Researcher: The binder covers a patch of strands and neighbouring loops on a bacterial VOC family protein.

The target sequence is: MTKPIPEGYHTLTTYLAVDDAEGAIDYYTRAFGAKELGRMPAPGGKIGHAELQIGDSHLMLADTFPGQSTRPPKELGGTSASLFLYVEDVDAVVQQAIDAGATVTMEVADQFWGDRFGTVTDPFGHVWSVATHIEDVPEEEMAERAKKAMAGMASS

The starting minibinder, 87 residues long, is: MSQRELLTALSEAPDADAAERVLEEAGRPYSDDADGAERLIEDLKEAYAEAVEEADPDEDVGGIAQNGYRALFFLRQRRRRREEEAQ

Here is the predicted structure of the unmutated complex.
């Protein structure tokens, strides 16, 4: 009858605190093609709860209230987590995020583990790792690649 | 059940069915009638806002309010989906 994990949700679902939830909904729409599933307005022009869909996943977000333990990155001066997106074309998605207002924190490049990968920080201070998986690297080869990558870092 | 107890219990509801049961237990049943349902939602939104305004600085009433708005969202979304299915 009632599903413990509602249809369309996964066991782990992200809930973001932001300092401007209305602006964040607009940003995630432009940057990541998010589809707004709904919002619950709160007094004072705030959004008390909203849900978006990005690809096969749901993203929850809201403005915060005084005394709340979960607080926006701008209020904290940083964040302890990042969100990881696997996408079909990381170059296009990262460019869309930049065009929408994000700052690049790591340029998109091919990494030894088989991902083309980059990171951006969005206008609300949340960090997004964006990747396209481009190569299935065999397990036995992975350690050798990691050693080579580490050796290159030490010589530069 | 006091208003603070209602708001706290509602904030702990993981879905629309749980939220509805909390409201029924409190004598505030959630109506399938659209006007009645919306009036109750608006009353509860104002109750959360007032609780946040009145809270001592060391109380986590903001977190209760955030979860409460989520519970109200569940109630509204379930009604909306039922209306769509009826068409």
């Amino acid at each position: 009858m009632t599903k413990p994990i509602p249809e369309g949700y996964h066991t782990l679902t992200t809930y973001l605190a932001v300092d401007d939830a209305e602006g964040a909904i607009d940003y995630y729409t432009r940057a990541f093609g998010a589809k707004e599933l709904g919002r619950m307005p709160a007094p004072g022009g705030k959004i008390g709860h909203a849900e978006l869909q990005i690809g096969d996943s749901h993203l929850m977000l809201a403005d915060t209230f005084p005394g709340q333990s979960t607080r926006p990155p701008k209020e904290l001066g940083g964040t302890s987590a990042s969100l990881f997106l696997y996408v079909e074309d990381v170059d296009a998605v990262v460019q869309q995020a930049i065009d929408a207002g994000a700052t690049v924190t790591m340029e998109v490049a091919d990494q030894f583990w088989g991902d083309r990968f980059g990171t951006v920080t969005d206008p609300f201070g949340h960090v997004w790792s964006v990747a396209t998986h481009i190569e299935d690297v065999p397990e036995e080869e992975m350690a050798e690649r990691a050693k080579k990558a580490m050796a290159g870092m030490a010589s530069s | 059940m006091s208003q603070r107890e209602l708001l706290t219990a509602l904030s702990e509801a993981p879905d629309a069915d749980a939220a509805e049961r909390v409201l029924e237990e409190a004598g505030r049943p959630y109506s399938d009638d659209a006007d009645g349902a919306e009036r109750l939602i608006e009353d509860l939104k104002e109750a959360y806002a007032e609780a946040v305004e009145e809270a001592d600085p060391d109380e986590d009433v903001g977190g209760i309010a955030q979860n409460g708005y989520r519970a109200l969202f569940f109630l509204r979304q379930r009604r909306r989906r039922r209306e769509e299915e009826a068409q």

What does that surface offer?

Modeller: The target's strands present Y15, the stretch from L37 to P43, and G48, H49 and E51, while a loop supplies F65 to T70. The binder meets them mainly with helices 3 and 4. Every structure and binding effect discussed here is a computational prediction, not a measurement.

Researcher: Binder F73, in helix 4, lies against target G38, R39, M40, H49 and E51. How does F73H affect the favourability of binding?

Modeller: It is predicted to go down, and the variant has no reliable placement. Histidine is smaller and more polar, so it probably covers this patch less well.

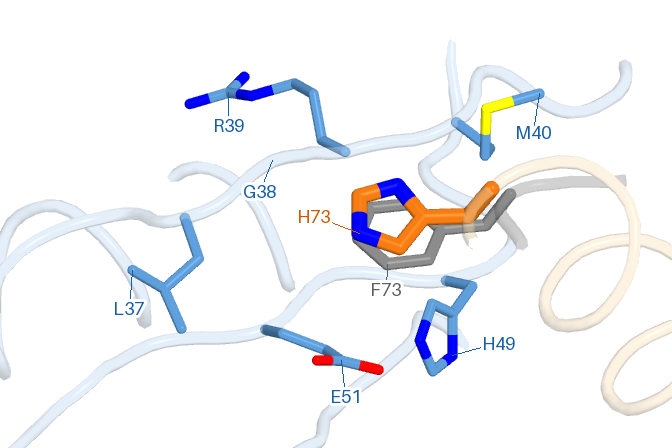
F73H beside target L37 to M40, H49 and E51, with the old side chain gray, the new one orange and target residues blue. In every panel, a dashed line is a polar contact in that particular model; only those that persist from model to model count as bonds in the text.

Researcher: Binder I41, in helix 3, touches target M40, and binder Q77, in helix 4, hydrogen-bonds to the target's L37 backbone. Does I41V/Q77W leave affinity intact?

Modeller: No, predicted affinity drops, and the binding mode becomes uncertain. Valine has less reach and tryptophan lacks glutamine's amide, so either swap could be responsible.

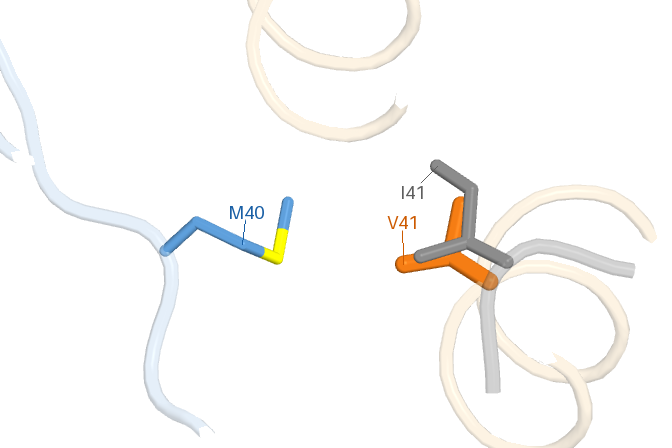
I41V beside target M40.

Researcher: Binder L72, in helix 4, only grazes target M40. Is L72H enhancing, neutral or detrimental?

Modeller: Detrimental in the prediction, with no dependable bound arrangement. A polar ring may be unwelcome beside methionine, though so slight a contact explains little.

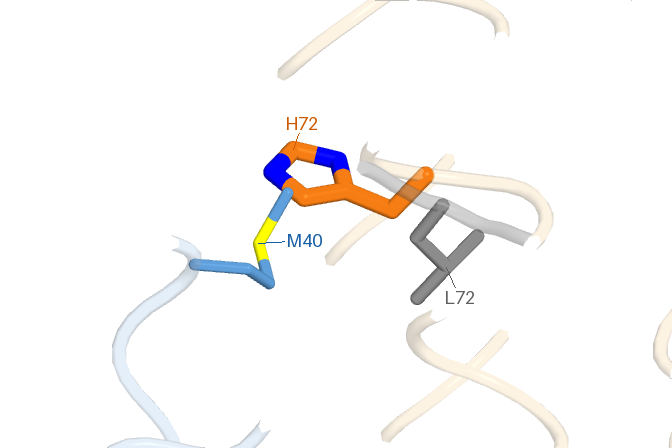
L72H near target M40, with the variant laid onto the earlier design's pose.

Researcher: Binder K45, in helix 3, touches target M40 and hydrogen-bonds to the P41 backbone. Binder D60, in helix 4, brushes target G67 to S69. With K45Q/D60G, is binding tightened or loosened?

Modeller: Seemingly neither, as modelled. Glutamine keeps lysine's contacts, while glycine makes no lasting ones. Binder A65 gains contact with target F65 and binder Q66 bonds to target Y15, but binder F73 loses target M40. These shifts may cancel out. The starting sequence remains the working design.

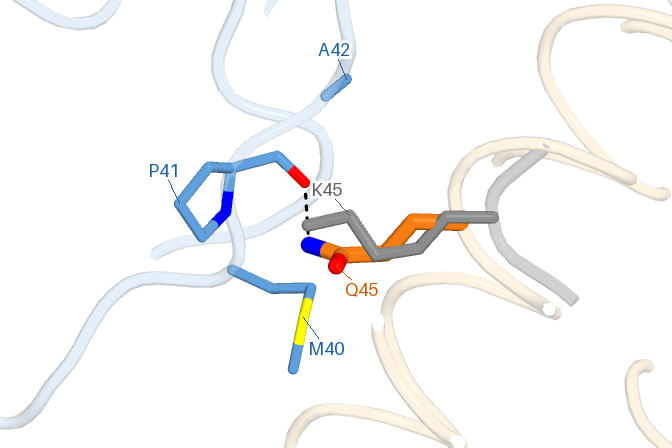
K45Q beside target M40, P41 and A42.

Researcher: Binder Q66, in helix 4, touches target Y15 and Q68, hydrogen-bonding to the latter, and binder F73 covers the strands around target M40. What does Q66I/F73I do to the favourability of binding?

Modeller: Computed favourability goes down, and no clear placement emerges. Losing an amide, losing a ring or putting two beta-branched residues in a helix could each contribute.

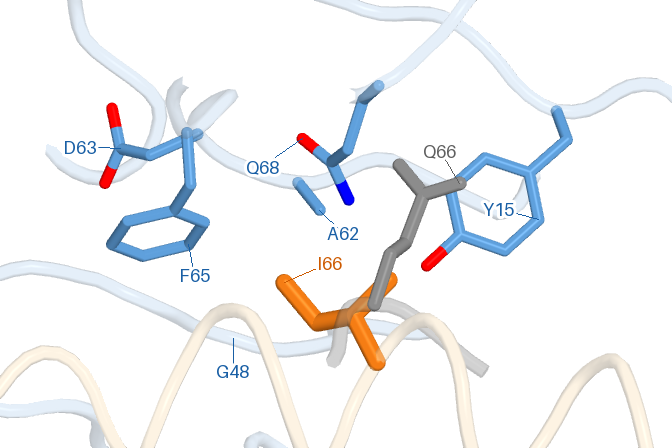
Q66I among target residues including Y15, F65 and Q68.

Researcher: Binder Y69, in helix 4, nestles among target M40, A42, P43, G48 and F65. Does Y69F leave affinity unchanged?

Modeller: No, predicted affinity actually increases, and this becomes the working design. The ring keeps the same partners, and binder A65 now meets target F65. These surroundings are largely nonpolar, so removing the hydroxyl probably avoids the cost of burying a polar group that has no target partner.

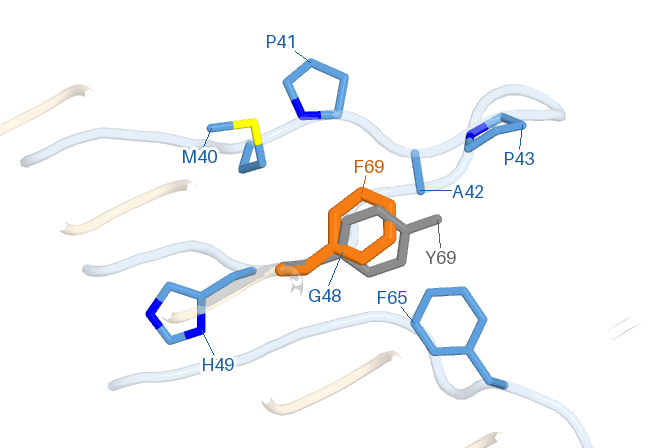
Y69F among target M40 to P43, G48, H49 and F65.

Researcher: Binder G63, in helix 4, scarcely reaches target Q68, while binder Q66 bonds to that residue and touches target Y15. How would you classify G63D/Q66L?

Modeller: As enhancing, by the prediction, and both swaps carry forward. The aspartate contacts target Q68 and S69, hydrogen-bonding to the serine's backbone and side chain. The leucine gives up a hydrogen bond but still rests on target Y15 and Q68. Anchoring the loop plausibly helps, though the two swaps' shares are unresolved.

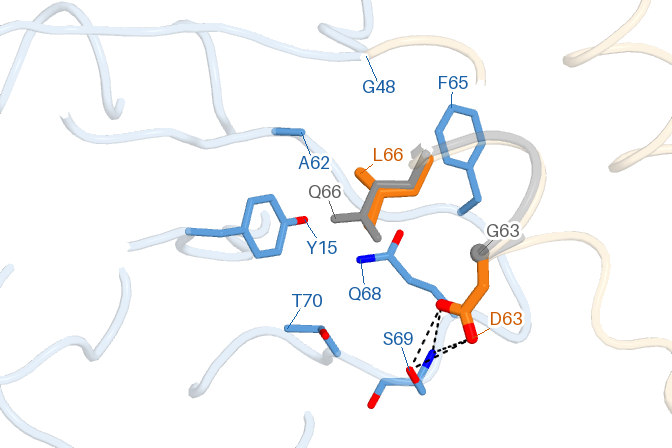
Q66L and G63D near target residues including Y15, Q68 and S69.

Researcher: In helix 4, binder A65 touches target F65, and binder F74 skims target E51. Does A65Y/F74V tighten or loosen binding?

Modeller: It loosens it greatly, by the look of the prediction, leaving no trustworthy pose. Tyrosine may not fit where alanine does, or valine may weaken the helix.

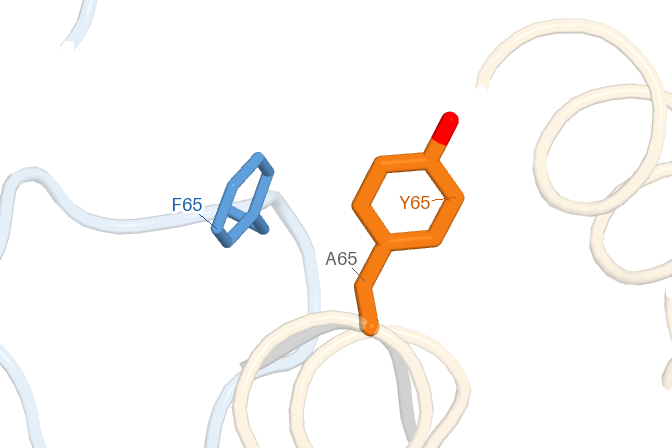
A65Y beside target F65.

Researcher: Binder A49, in helix 3, touches target P43, and binder F73 still spans target G38 to M40, H49 and E51. How does favourability respond to A49V/F73Y?

Modeller: It goes up in the prediction, and both swaps join the working design. Each position keeps its partners, although binder D17 loses a hydrogen bond to target T2. Valine may fill more space against the proline, and tyrosine may suit the patch's polar edge, but neither can be credited alone.

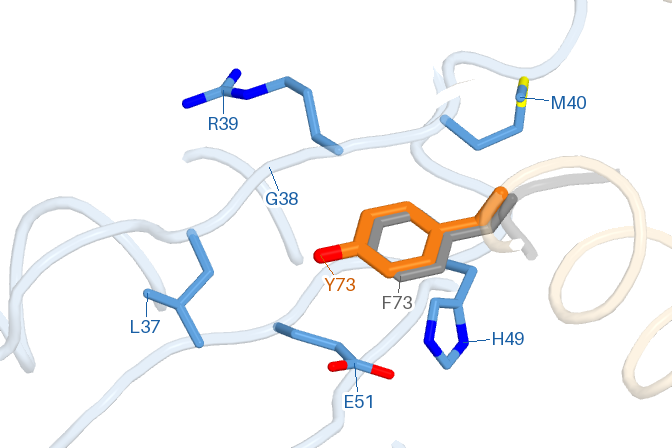
F73Y beside target L37 to M40, H49 and E51.

Researcher: Binder A47, in helix 3, has no lasting target contact, while binder L66 rests on target Y15 and Q68. Does A47M/L66Q leave affinity intact?

Modeller: Yes, predicted affinity is intact, and the working design stays as it is. Methionine stays clear of the target, and glutamine touches and hydrogen-bonds to both of leucine's partners. Those bonds may just repay the cost of taking an amide out of water.

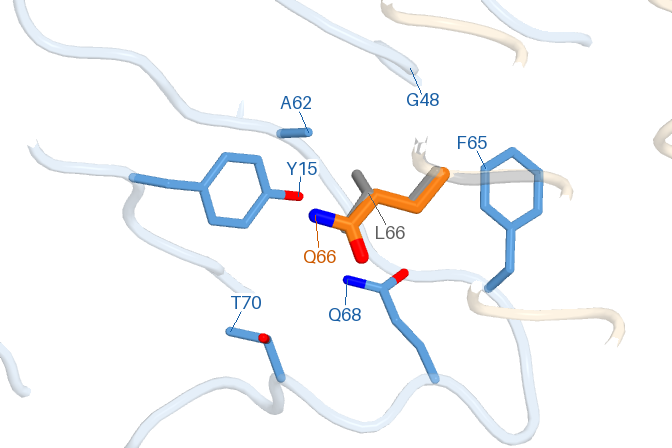
L66Q among target residues including Y15, F65 and Q68.

Researcher: Binder G36 sits in a loop without a regular target partner. Is G36E enhancing, neutral or detrimental?

Modeller: Neutral, as computed, and it is not kept. Glutamate finds no partner either, which probably explains the indifference.

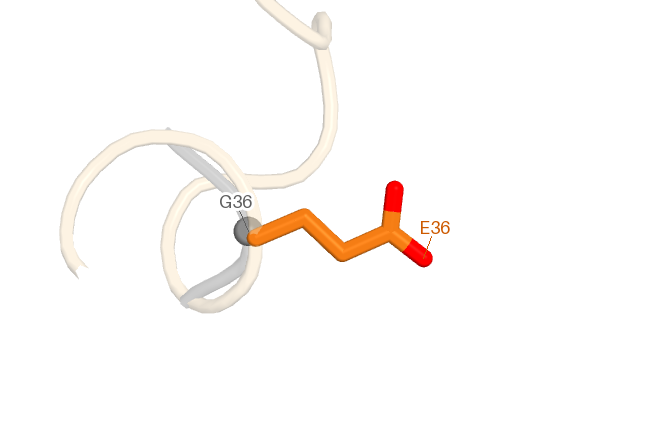
G36E, with no target residue close enough to draw.

Researcher: Binder V52, in helix 3, touches target F65 and P66, and binder L66 meets target Y15 and Q68. With V52A/L66Q, is binding tighter or looser?

Modeller: Looser, going by the prediction. Alanine keeps target F65 but loses P66, while glutamine touches both of leucine's partners and bonds only to Y15. Since L66Q is tolerated alongside A47M, suspicion falls on the shortened side chain at 52, though no variant isolates it.

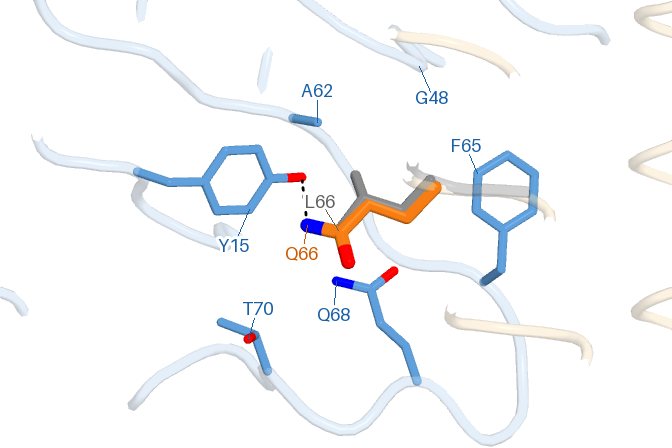
L66Q near target residues including Y15, Q68 and T70.

Researcher: Binder K45 touches target M40 and bonds to the P41 backbone, while binder V52 bridges target F65 and P66. How does K45R/V52I affect favourability?

Modeller: It is predicted to fall sharply. Arginine lies against target P41 without the hydrogen bond or the M40 contact, isoleucine loses target P66, and binder Y73 comes off target M40. The larger side chains may push the helices out of position.

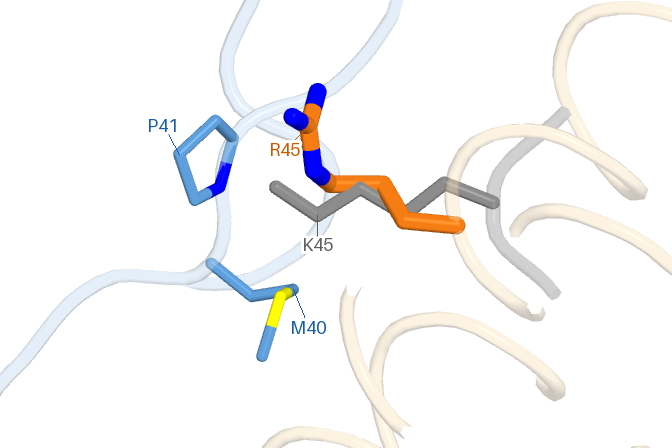
K45R beside target M40 and P41.

Researcher: Binder A65 sits against target F65, and binder L66 against target Y15 and Q68. Does affinity survive A65E/L66P?

Modeller: No, predicted affinity drops steeply, and the binder cannot be placed with confidence. Proline probably disrupts helix 4, and glutamate would put a charge against a nonpolar ring.

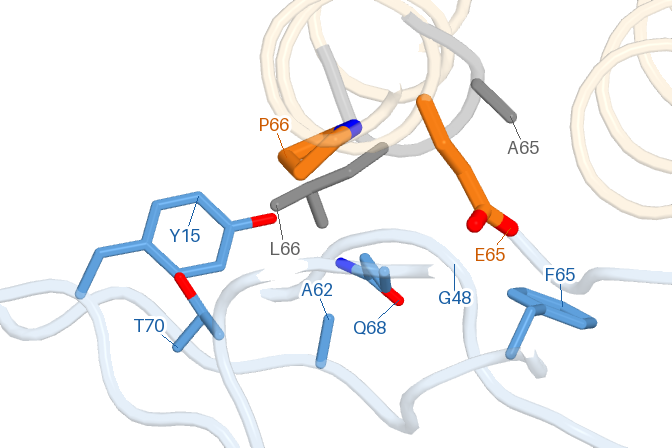
L66P and A65E near target residues including Y15, F65 and Q68.

Researcher: Binder D58 is a loop residue with no persistent target contact. How would you classify D58S?

Modeller: Neutral in the prediction, so the working design is unchanged. Serine also stays off the target, suggesting that this charge matters little to the interface.

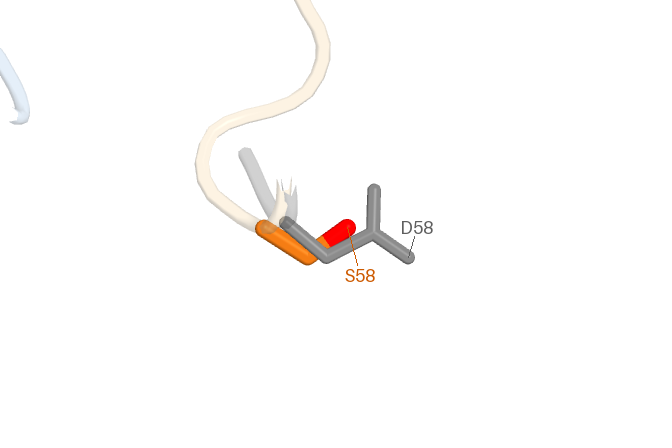
D58S, with no target residue near enough to show.

Researcher: Binder D63 touches target Q68 and bonds to S69, while binder Y73 covers target G38 to M40, H49 and E51. Does D63E/Y73A tighten or loosen binding?

Modeller: Modelled binding is much looser, with no credible pose. Glutamate's extra length may spoil the hydrogen bonds, and alanine cannot cover what a ring does. Either could account for the loss.

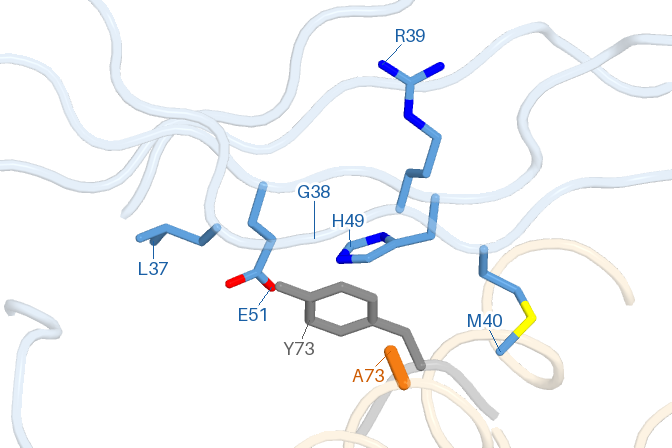
Y73A near target L37 to M40, H49 and E51, with the variant laid onto the earlier design's pose.

Researcher: Binder K45 and R76, the latter in helix 4, both touch target M40, and the lysine bonds to the target's P41 backbone. What does K45G/R76D do to favourability?

Modeller: It is predicted to go up, and both swaps are kept. Aspartate still touches target M40, while glycine loses lysine's contacts and merely brushes target P43. The contacts don't explain the gain. Less positive charge near target R39 is one possible reason.

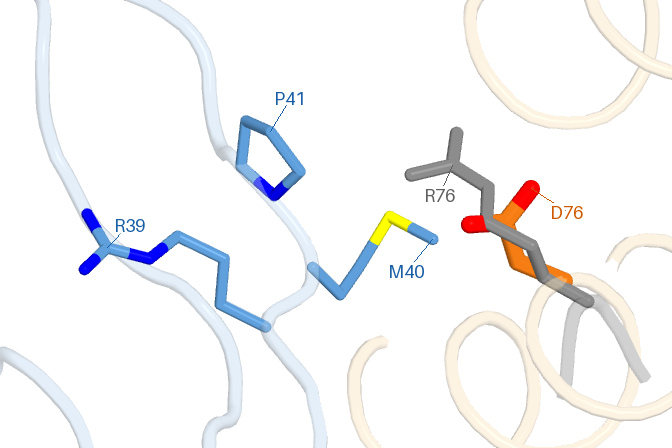
R76D beside target R39, M40 and P41.

Researcher: Which design comes out best overall?

Modeller: That variant, which is predicted to bind far better than the start, with a confidently modelled interface. It carries K45G/A49V/G63D/Q66L/Y69F/F73Y/R76D.

Its sequence is: MSQRELLTALSEAPDADAAERVLEEAGRPYSDDADGAERLIEDLGEAYVEAVEEADPDEDVGDIALNGFRALYFLDQRRRRREEEAQ

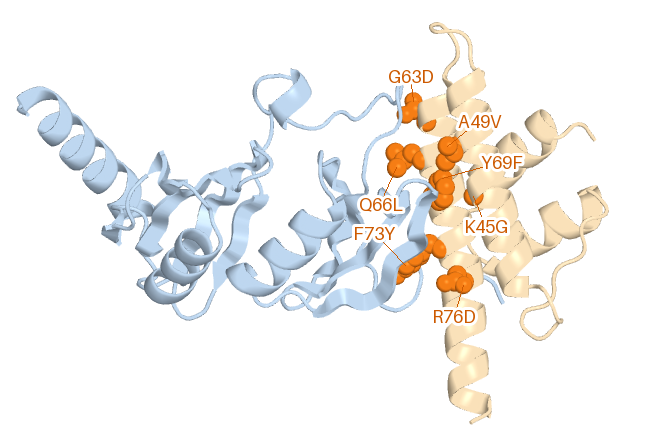
The whole final complex, with the target pale blue, the binder pale orange and side chains that differ from the start as orange spheres.

Researcher: What does this target want from a binder?

Modeller: The predictions favour two aromatic rings on helix 4: phenylalanine at 69, against target A42, G48 and F65, and tyrosine at 73, across target G38 to M40, H49 and E51. They also favour aspartate at binder 63, bonding to target S69. Of the retained swaps, only Y69F shows its benefit in isolation.

Around that core, they favour modest nonpolar side chains: binder V49 on target P43, binder V52 on target F65 and P66, binder A65 on target F65, and binder I41 and L72 on target M40. Binder 66 accepts leucine or glutamine, and binder G45 and D76 are favoured as a pair. Binder R70 keeps its contact with target H49, as does binder Q77 with the target's L37 backbone.

The predictions argue against histidine at binder 72 or 73. Less certainly, because the swaps come in pairs, they discourage losing the ring at 73, resizing V52, lengthening D63, adding bulk or charge at 65, and putting proline in helix 4. The loop swaps away from the target bring no predicted gain.